# Designing a minibinder against the antitoxin HigA

Target, a bacterial HigA family addiction module antidote protein: MSRPPTHPGEYIEETLEELNMSARELSLVLGVPTNRITEIVRGRRGITADTALRIGRWLGTGPDVWMNLQKTWELRTAEQDHGADIERSVRPREVAEADSPVYGT

Starting binder, 84 residues: MSEEERRRLREEERRRAFAAARTLGMAIMDYLEERYGDDEELREALEELLPIFEDFKRRVRAGEDAEEVFEEFKEKLREFMARR

Predicted structure:
């Protein structure tokens, strides 16, 4: 049974637990509304570039780890929800290659 | 700034570095599990990853500058990910 994609908010929730911090405390540190943090933690809101920059500065990770987590979640979710339809309706572009028969080179 | 304040600031820096490293590790493990599933390649990847984390933990606990150690840790992770 495949695991559902991990929302980046799960990592933020676990970080808050490890640091013994509330969502409200984090929102004050980051200078954002508290409901932004609670919605992210609950998986109802994605991590934007602005949020990634703020969390990345606070933790010292930089923003890239957070943007990568969000990207991965978005891709896995889209593959689960629309992957078969996309494969059926969108054909890969054929790159220049020698798959045409050579009859009179 | 008092010596007590400096000590508390350094302890906070260490806690933040450990939290950041844990977050990165969890994100990387999620990626590896998705990419390799539960097979030999995952086991090999984890065996390469573990020493990177152990080195980070040892150096921060030994009192090295947490910010500097974390930056070097990130570079090692970047190189590891490039091979994957």
């Amino acid at each position: 049974m495949s695991r559902p994609p991990t929302h980046p908010g799960e990592y933020i929730e676990e970080t808050l637990e490890e640091l013994n911090m509330s969502a409200r405390e984090l929102s004050l540190v980051l200078g954002v509304p508290t409901n932004r943090i609670t919605e992210i933690v609950r998986g109802r809101r994605g991590i934007t570039a602005d949020t990634a920059l703020r969390i990345g500065r606070w933790l010292g990770t930089g923003p890239d780890v957070w943007m990568n987590l969000q990207k991965t979640w978005e891709l896995r979710t889209a593959e689960q929800d629309h992957g078969a339809d996309i494969e059926r309706s969108v054909r890969p572009r054929e790159v220049a290659e020698a798959d045409s028969p050579v009859y009179g080179t | 700034m008092s010596e007590e304040e400096r000590r508390r600031l350094r302890e906070e820096e260490r806690r933040r570095a450990f939290a950041a490293a844990r977050t990165l590790g969890m994100a990387i493990m999620d990626y590896l599990e998705e990419r390799y599933g539960d097979d030999e390649e995952l086991r090999e990847a984890l065996e390469e990853l573990l020493p990177i984390f152990e080195d980070f933990k040892r150096r921060v606990r030994a009192g090295e500058d947490a910010e500097e150690v974390f930056e070097e840790f990130k570079e090692k992770l970047r190189e590891f990910m490039a091979r994957r």

The site was a mostly helical target surface, with nonpolar L19, L59, V65, W66 and L69, aromatic Y11 and W58, acidic E14 and E18, and basic R76. The binder laid helix 1 across it, while helix 3 met the target loop at G60 and T61.

All structures and binding effects here were computed, not measured. Each round made substitutions in the baseline, the best design up to that point.

## Round 1: A19->I/R22->Q

Binder A19 rested against target L19, and binder R22 formed salt bridges with target E14 and E18. The variant showed a predicted loss of affinity. It could not be placed reliably, so any explanation is tentative, but neutral glutamine could not have kept the charge pairing.

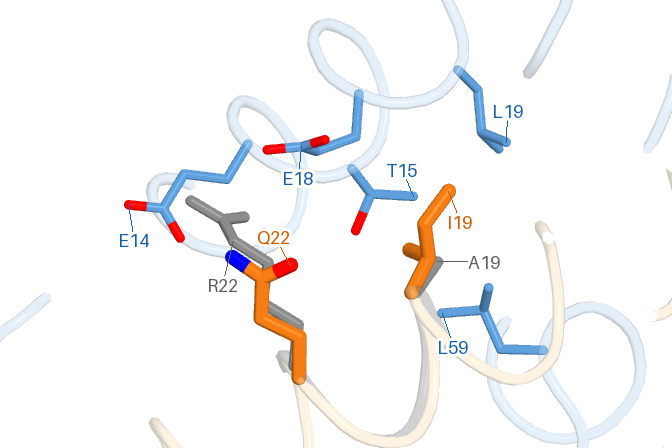
A19->I/R22->Q near target E14, E18 and L19, with old side chains gray, new ones orange and target residues blue. Dashes in these pictures mark polar contacts in a single prediction; some don't hold up in repeat predictions, and the text doesn't count them.

## Round 2: A27->V

Binder A27, in helix 1, lay against target L69. The valine variant was predicted to engage the target about as tightly as the baseline, which stayed. Valine also reached target Y11 and V65, but the binder shifted and its L24 lost touch with V65. The gains and losses may have cancelled.

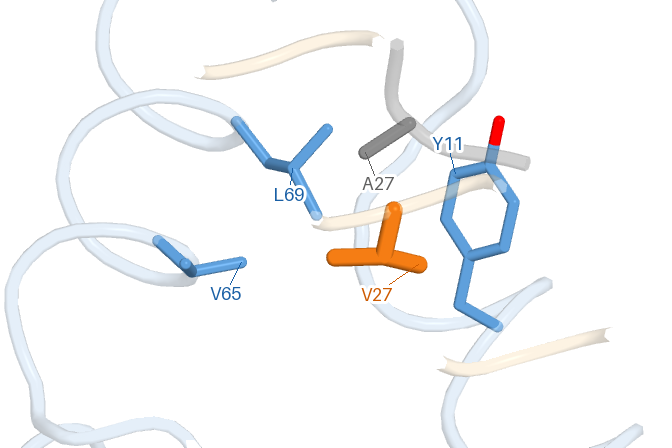
A27->V with target Y11, V65 and L69.

## Round 3: R16->W/L24->N

Binder R16 hydrogen-bonded to the backbone of target W58 and leaned on W58 and L59, while binder L24 touched target V65. Predicted affinity decreased. No trustworthy arrangement emerged, though a rigid ring might have missed the backbone bond, and polar asparagine would be a poor partner for valine.

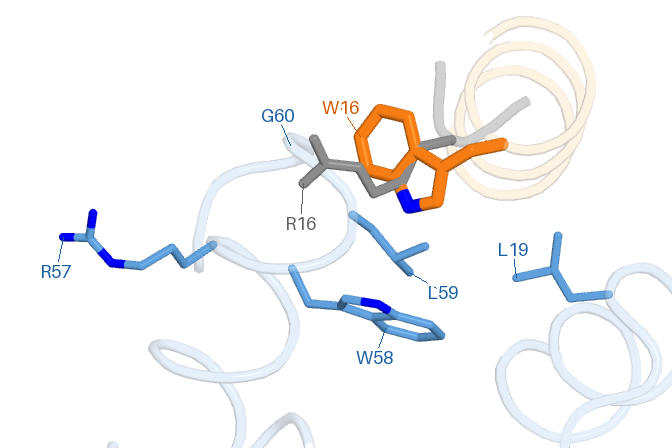
R16->W with target W58, L59 and their neighbours.

## Round 4: R16->P/R22->K/A27->M

These substitutions replaced the binder's contacts with target W58 and L59 (R16), E14 and E18 (R22), and L69 (A27). With them in place, predicted binding was about the same, and the baseline stayed. The modelled complex was uncertain, so this was weak evidence that helix 1 tolerated a proline.

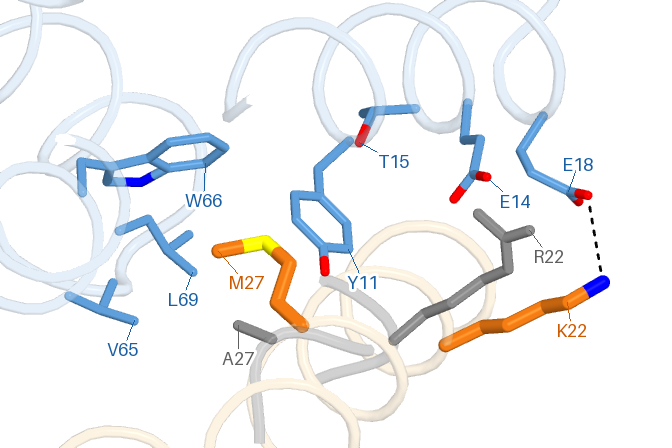
A27->M and R22->K with target E14, E18, V65 and L69.

## Round 5: A19->M/A20->W

These neighbouring binder alanines sat against target L19 and L59, respectively. The result was a predicted drop in affinity. The binder's position was unresolved, but larger side chains, especially tryptophan, may have crowded a close approach to the leucines.

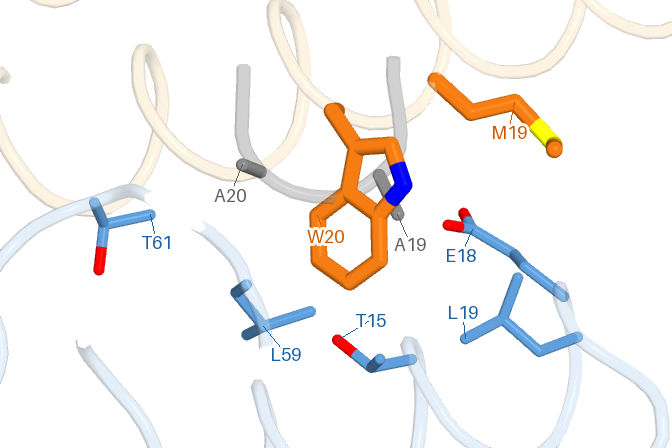
A20->W and A19->M with target L19 and L59.

## Round 6: R16->K/D30->Q

Binder R16 held the backbone of target W58, whereas binder D30 only grazed target T6 and Y11. The variant was predicted to engage the target more tightly and became the baseline. K16 kept the backbone hydrogen bond and lay against target L19 and W58, and Q30 hydrogen-bonded to Y11. Glutamine's longer reach may have helped, but neither substitution was tested alone.

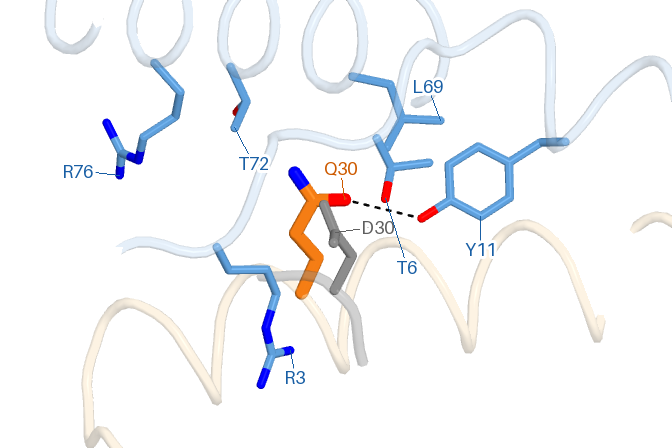
D30->Q with target T6, Y11 and T72.

## Round 7: T23->V

Binder T23, midway along helix 1, pressed against target W66. Predicted affinity increased greatly, and V23 was carried forward. Valine kept the W66 contact, although binder Q30 lost its bond to target Y11.

Valine has nearly threonine's shape, with a methyl in place of the hydroxyl. Burying a hydroxyl costs its bonds to water, so a fully nonpolar group probably suited this greasy patch better.

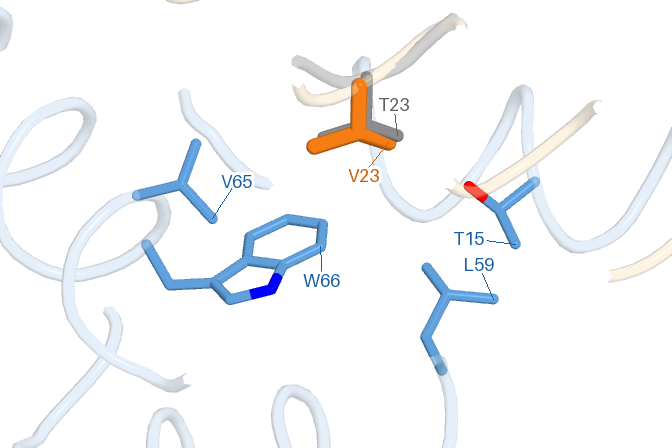
T23->V with target T15, L59, V65 and W66.

## Round 8: Q30->E/D38->E

Binder Q30 now only brushed target Y11, L69 and T72, and D38, in a binder loop, had no lasting contact. With both glutamates in place, predicted binding matched the baseline, which was retained. E30 hydrogen-bonded to Y11, perhaps gaining little over bonding to water.

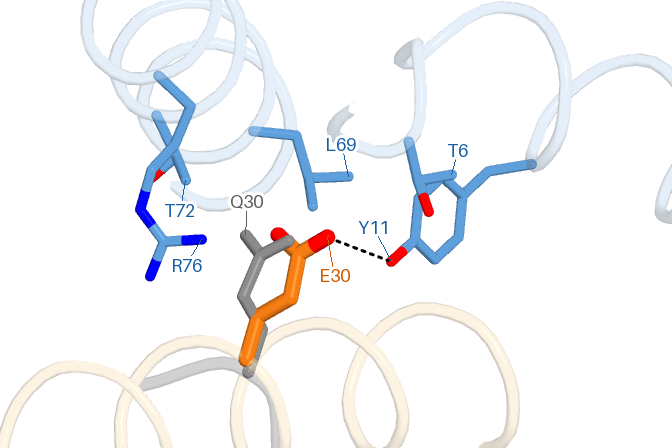
Q30->E with target Y11, L69, T72 and R76.

## Round 9: A19->R/R22->Q

Binder A19 touched target L19, and binder R22 lay along target E18 in a salt bridge. This variant brought a large predicted loss of affinity. R19 took over the pairing with E18 but gave up the leucine contact, and Q22 scarcely reached E18. Moving the charge apparently could not replace the original arrangement. Both designs with Q22 lost ground, though both also enlarged residue 19.

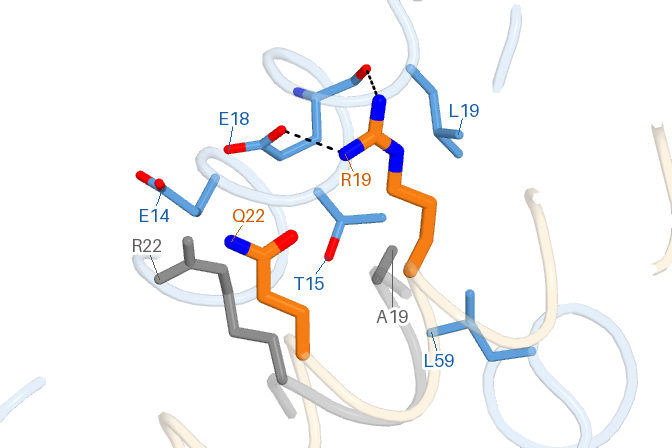
A19->R/R22->Q with target E14, E18 and L19.

## Round 10: V23->T/M26->P

In the binder, V23 contacted target W66 and M26 contacted target Y11. The variant was predicted to engage the target far less tightly. Both contacts survived, and binder A27 gained one with target V65, so contacts alone did not explain the fall. Restoring the hydroxyl presumably undid round 7, and proline, lacking a backbone NH, may also have strained the helix.

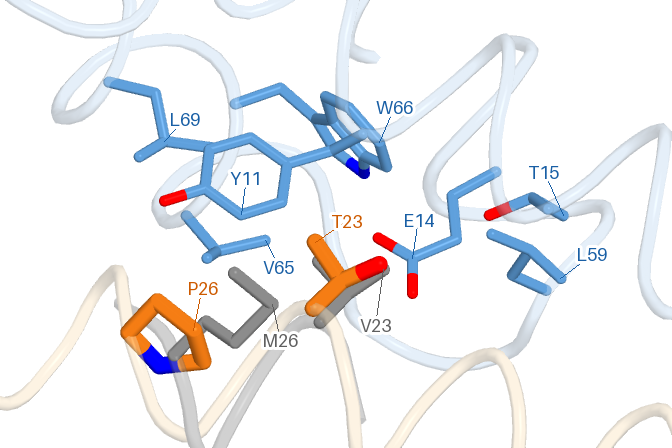
V23->T/M26->P with target Y11 and W66.

## Round 11: A20->V/A27->S/D38->T

Binder A20 and A27 faced target L59 and L69, while loop residue D38 had no regular partner. Predicted affinity decreased sharply, and no dependable complex was obtained. Since valine at 20 added bulk and serine at 27 brought a hydroxyl toward a leucine, either could have contributed.

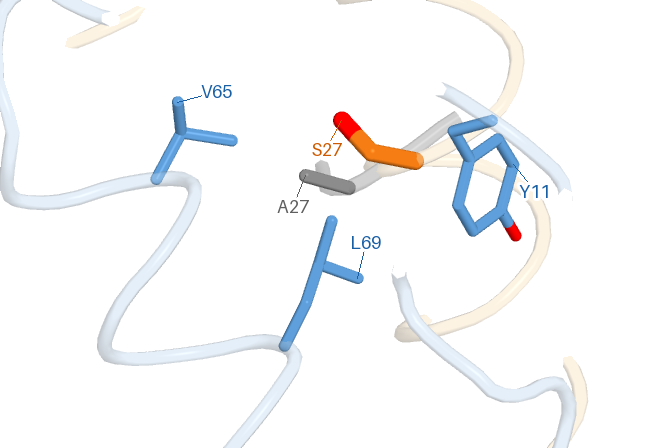
A27->S with target Y11, V65 and L69.

## Round 12: A19->L/A20->P/E34->Y

Binder A19 and A20 met target L19 and L59, and binder E34 formed a salt bridge with target R76. With these substitutions, predicted binding was much weaker.

The new leucine spread across target T15, E18, L19 and L59, and Y34 lay against target T72, L75, R76 and E79, hydrogen-bonding to the last. However, P20 hardly met the target, and binder K16 lost its hold on W58. Proline may have disturbed the helix enough to outweigh the added contacts.

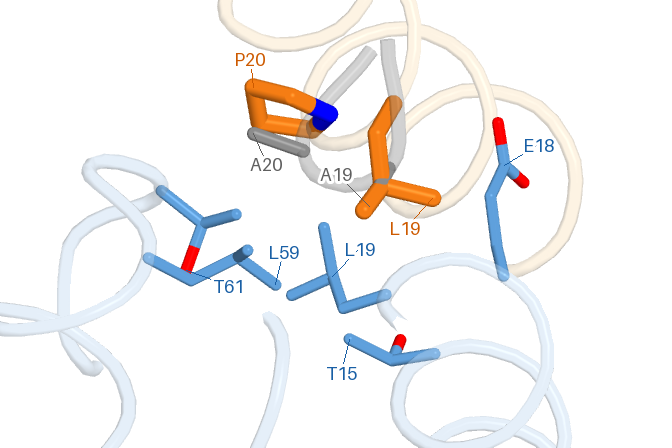
A19->L and A20->P with target T15, E18, L19 and L59.

## Round 13: V23->F/A27->V/Q30->E

Binder V23 and A27 touched target W66 and L69, and Q30 skimmed target Y11, L69 and T72. The outcome was a steep predicted loss of affinity. Yet F23 contacted target Y11, T61, V65, W66 and L69, V27 met Y11 and L69, and E30 bonded to Y11 and R76. Because V27 and E30 had each appeared in neutral variants, an oversized ring at 23 was the likeliest cause, though it was never isolated.

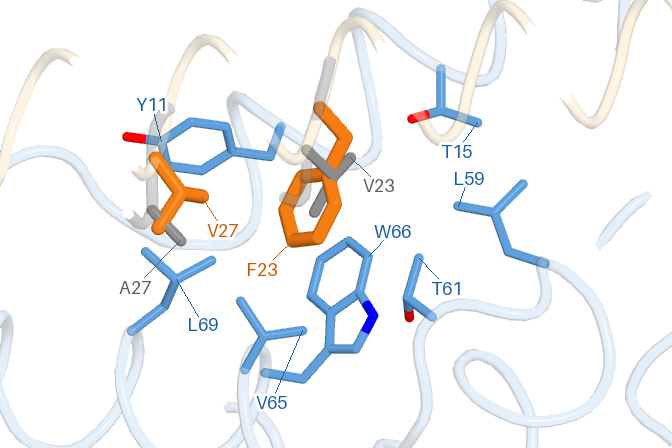
V23->F and A27->V with target Y11, V65, W66 and L69.

## Round 14: E34->D/F70->G

Binder E34 paired with target R76, and F70, in binder helix 3, rested on target G60. The variant was predicted to engage the target less tightly. D34 preserved the salt bridge, whereas G70 made no stable contact. Losing the ring probably mattered more, and glycine may also have loosened helix 3.

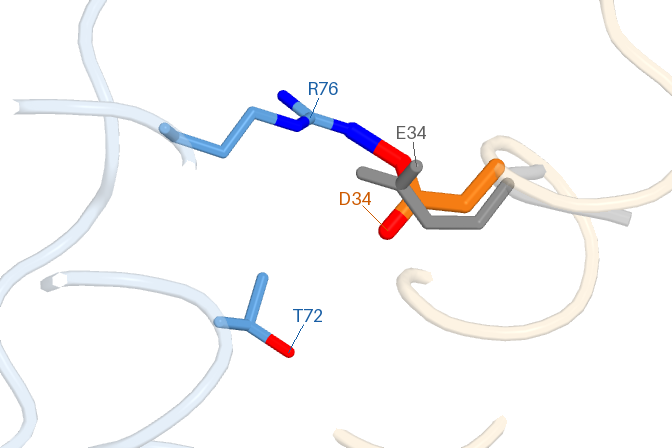
E34->D with target T72 and R76.

## Round 15: P51->G

P51, in binder helix 2, had no persistent contact with the target. Predicted affinity was maintained, and the baseline was unchanged. Glycine also stayed clear of the target, as might be expected away from the interface, although binder V23 picked up a contact with target Y11.

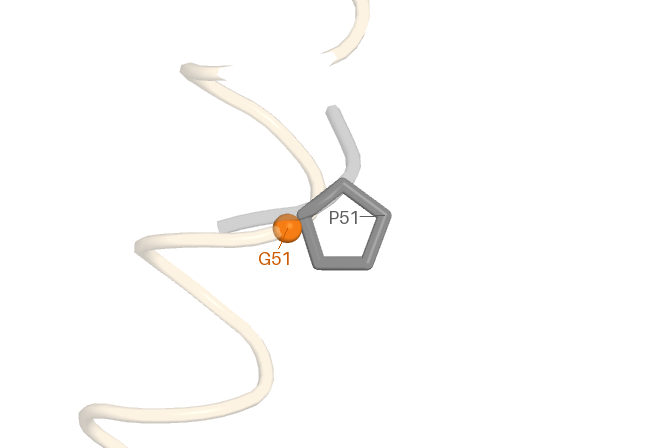
P51->G, with no target residue near enough to be drawn.

## Round 16: A27->G/R84->Q

Binder A27 lay against target L69, and R84, the binder's last residue, had no steady partner. With both substitutions in place, predicted binding was stronger, giving a new baseline.

G27 only grazed target V65 and L69, and Q84 remained free, but binder Q30 and E34 gained hydrogen bonds to target T72. Removing the methyl may have let the helix settle toward T72. Larger residues at 27 had been tolerated in rounds 2 and 4, however, so simple crowding was an incomplete explanation, and Q84 could have contributed.

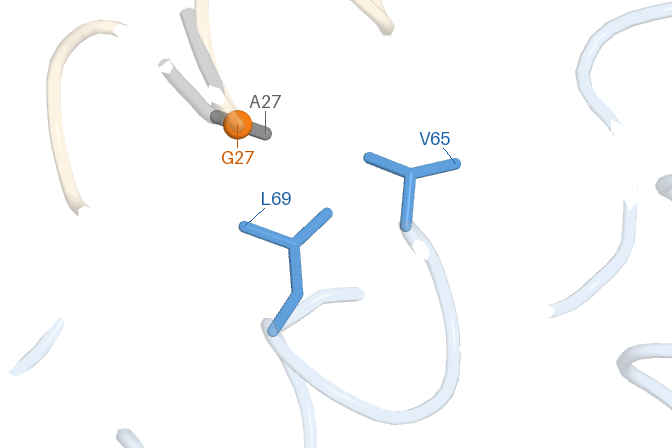
A27->G with target V65 and L69.

## Round 17: E12->F/E34->Q/E79->R

Binder E12 (helix 1) and E79 (helix 3) lacked lasting target contacts, while E34 bonded to target T72 and R76. The variant gave a predicted gain in affinity and was kept. F12 settled against target L19 and M21, Q34 retained the T72 hydrogen bond without the salt bridge, and R79 found no partner. The added nonpolar contact was a plausible source of the gain, though the three were only tested together.

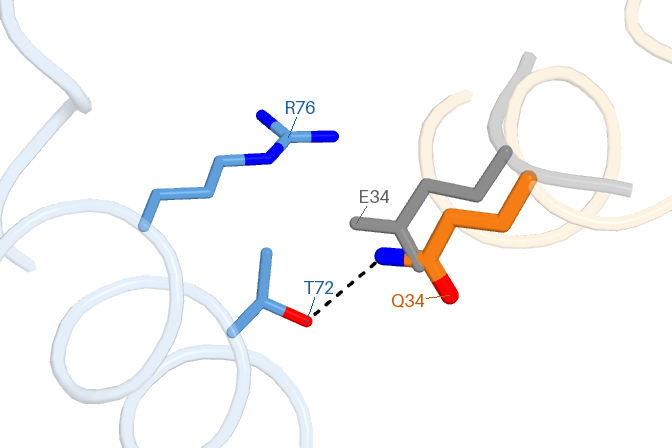
E34->Q with target T72 and R76.

## The best design and its lessons

The round 17 variant was the best overall: MSEEERRRLREFERRKAFAAARVLGMGIMQYLEQRYGDDEELREALEELLPIFEDFKRRVRAGEDAEEVFEEFKEKLRRFMARQ

It carried E12->F/R16->K/T23->V/A27->G/D30->Q/E34->Q/E79->R/R84->Q. Its interface was modelled with confidence, and its predicted binding was far stronger than the starting binder's.

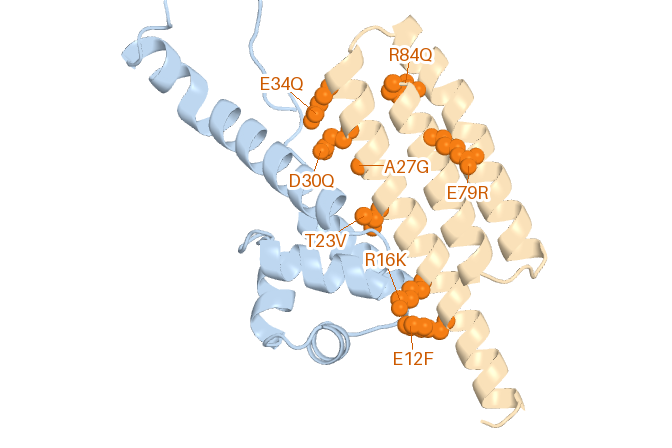
The final complex, with the target pale blue, the binder pale orange and side chains changed from the start as orange spheres.

The predictions favored a compact nonpolar centre on binder helix 1. The clearest case was valine at 23, against target T61, V65 and W66. Around it, small A20 met target L59, L24 met V65, M26 met Y11, and F12 covered L19 and M21. The best design also kept small residues at 19 and 27.

Around that centre, the predictions favored lysine at 16 for the target's W58 backbone, a positive residue at 22 for E14 and E18, and glutamines at 30 and 34 for T72. The salt bridge to target R76 appeared dispensable. In helix 3, F70 and K74 held target G60.

The changes to avoid, mostly inferred from combined substitutions, were a hydroxyl or large ring at 23, extra bulk at 19 and 20, proline at 20 or 26, and removal of the charge at 22 or the ring at 70. On this target, the predictions favored a close fit over a larger number of contacts.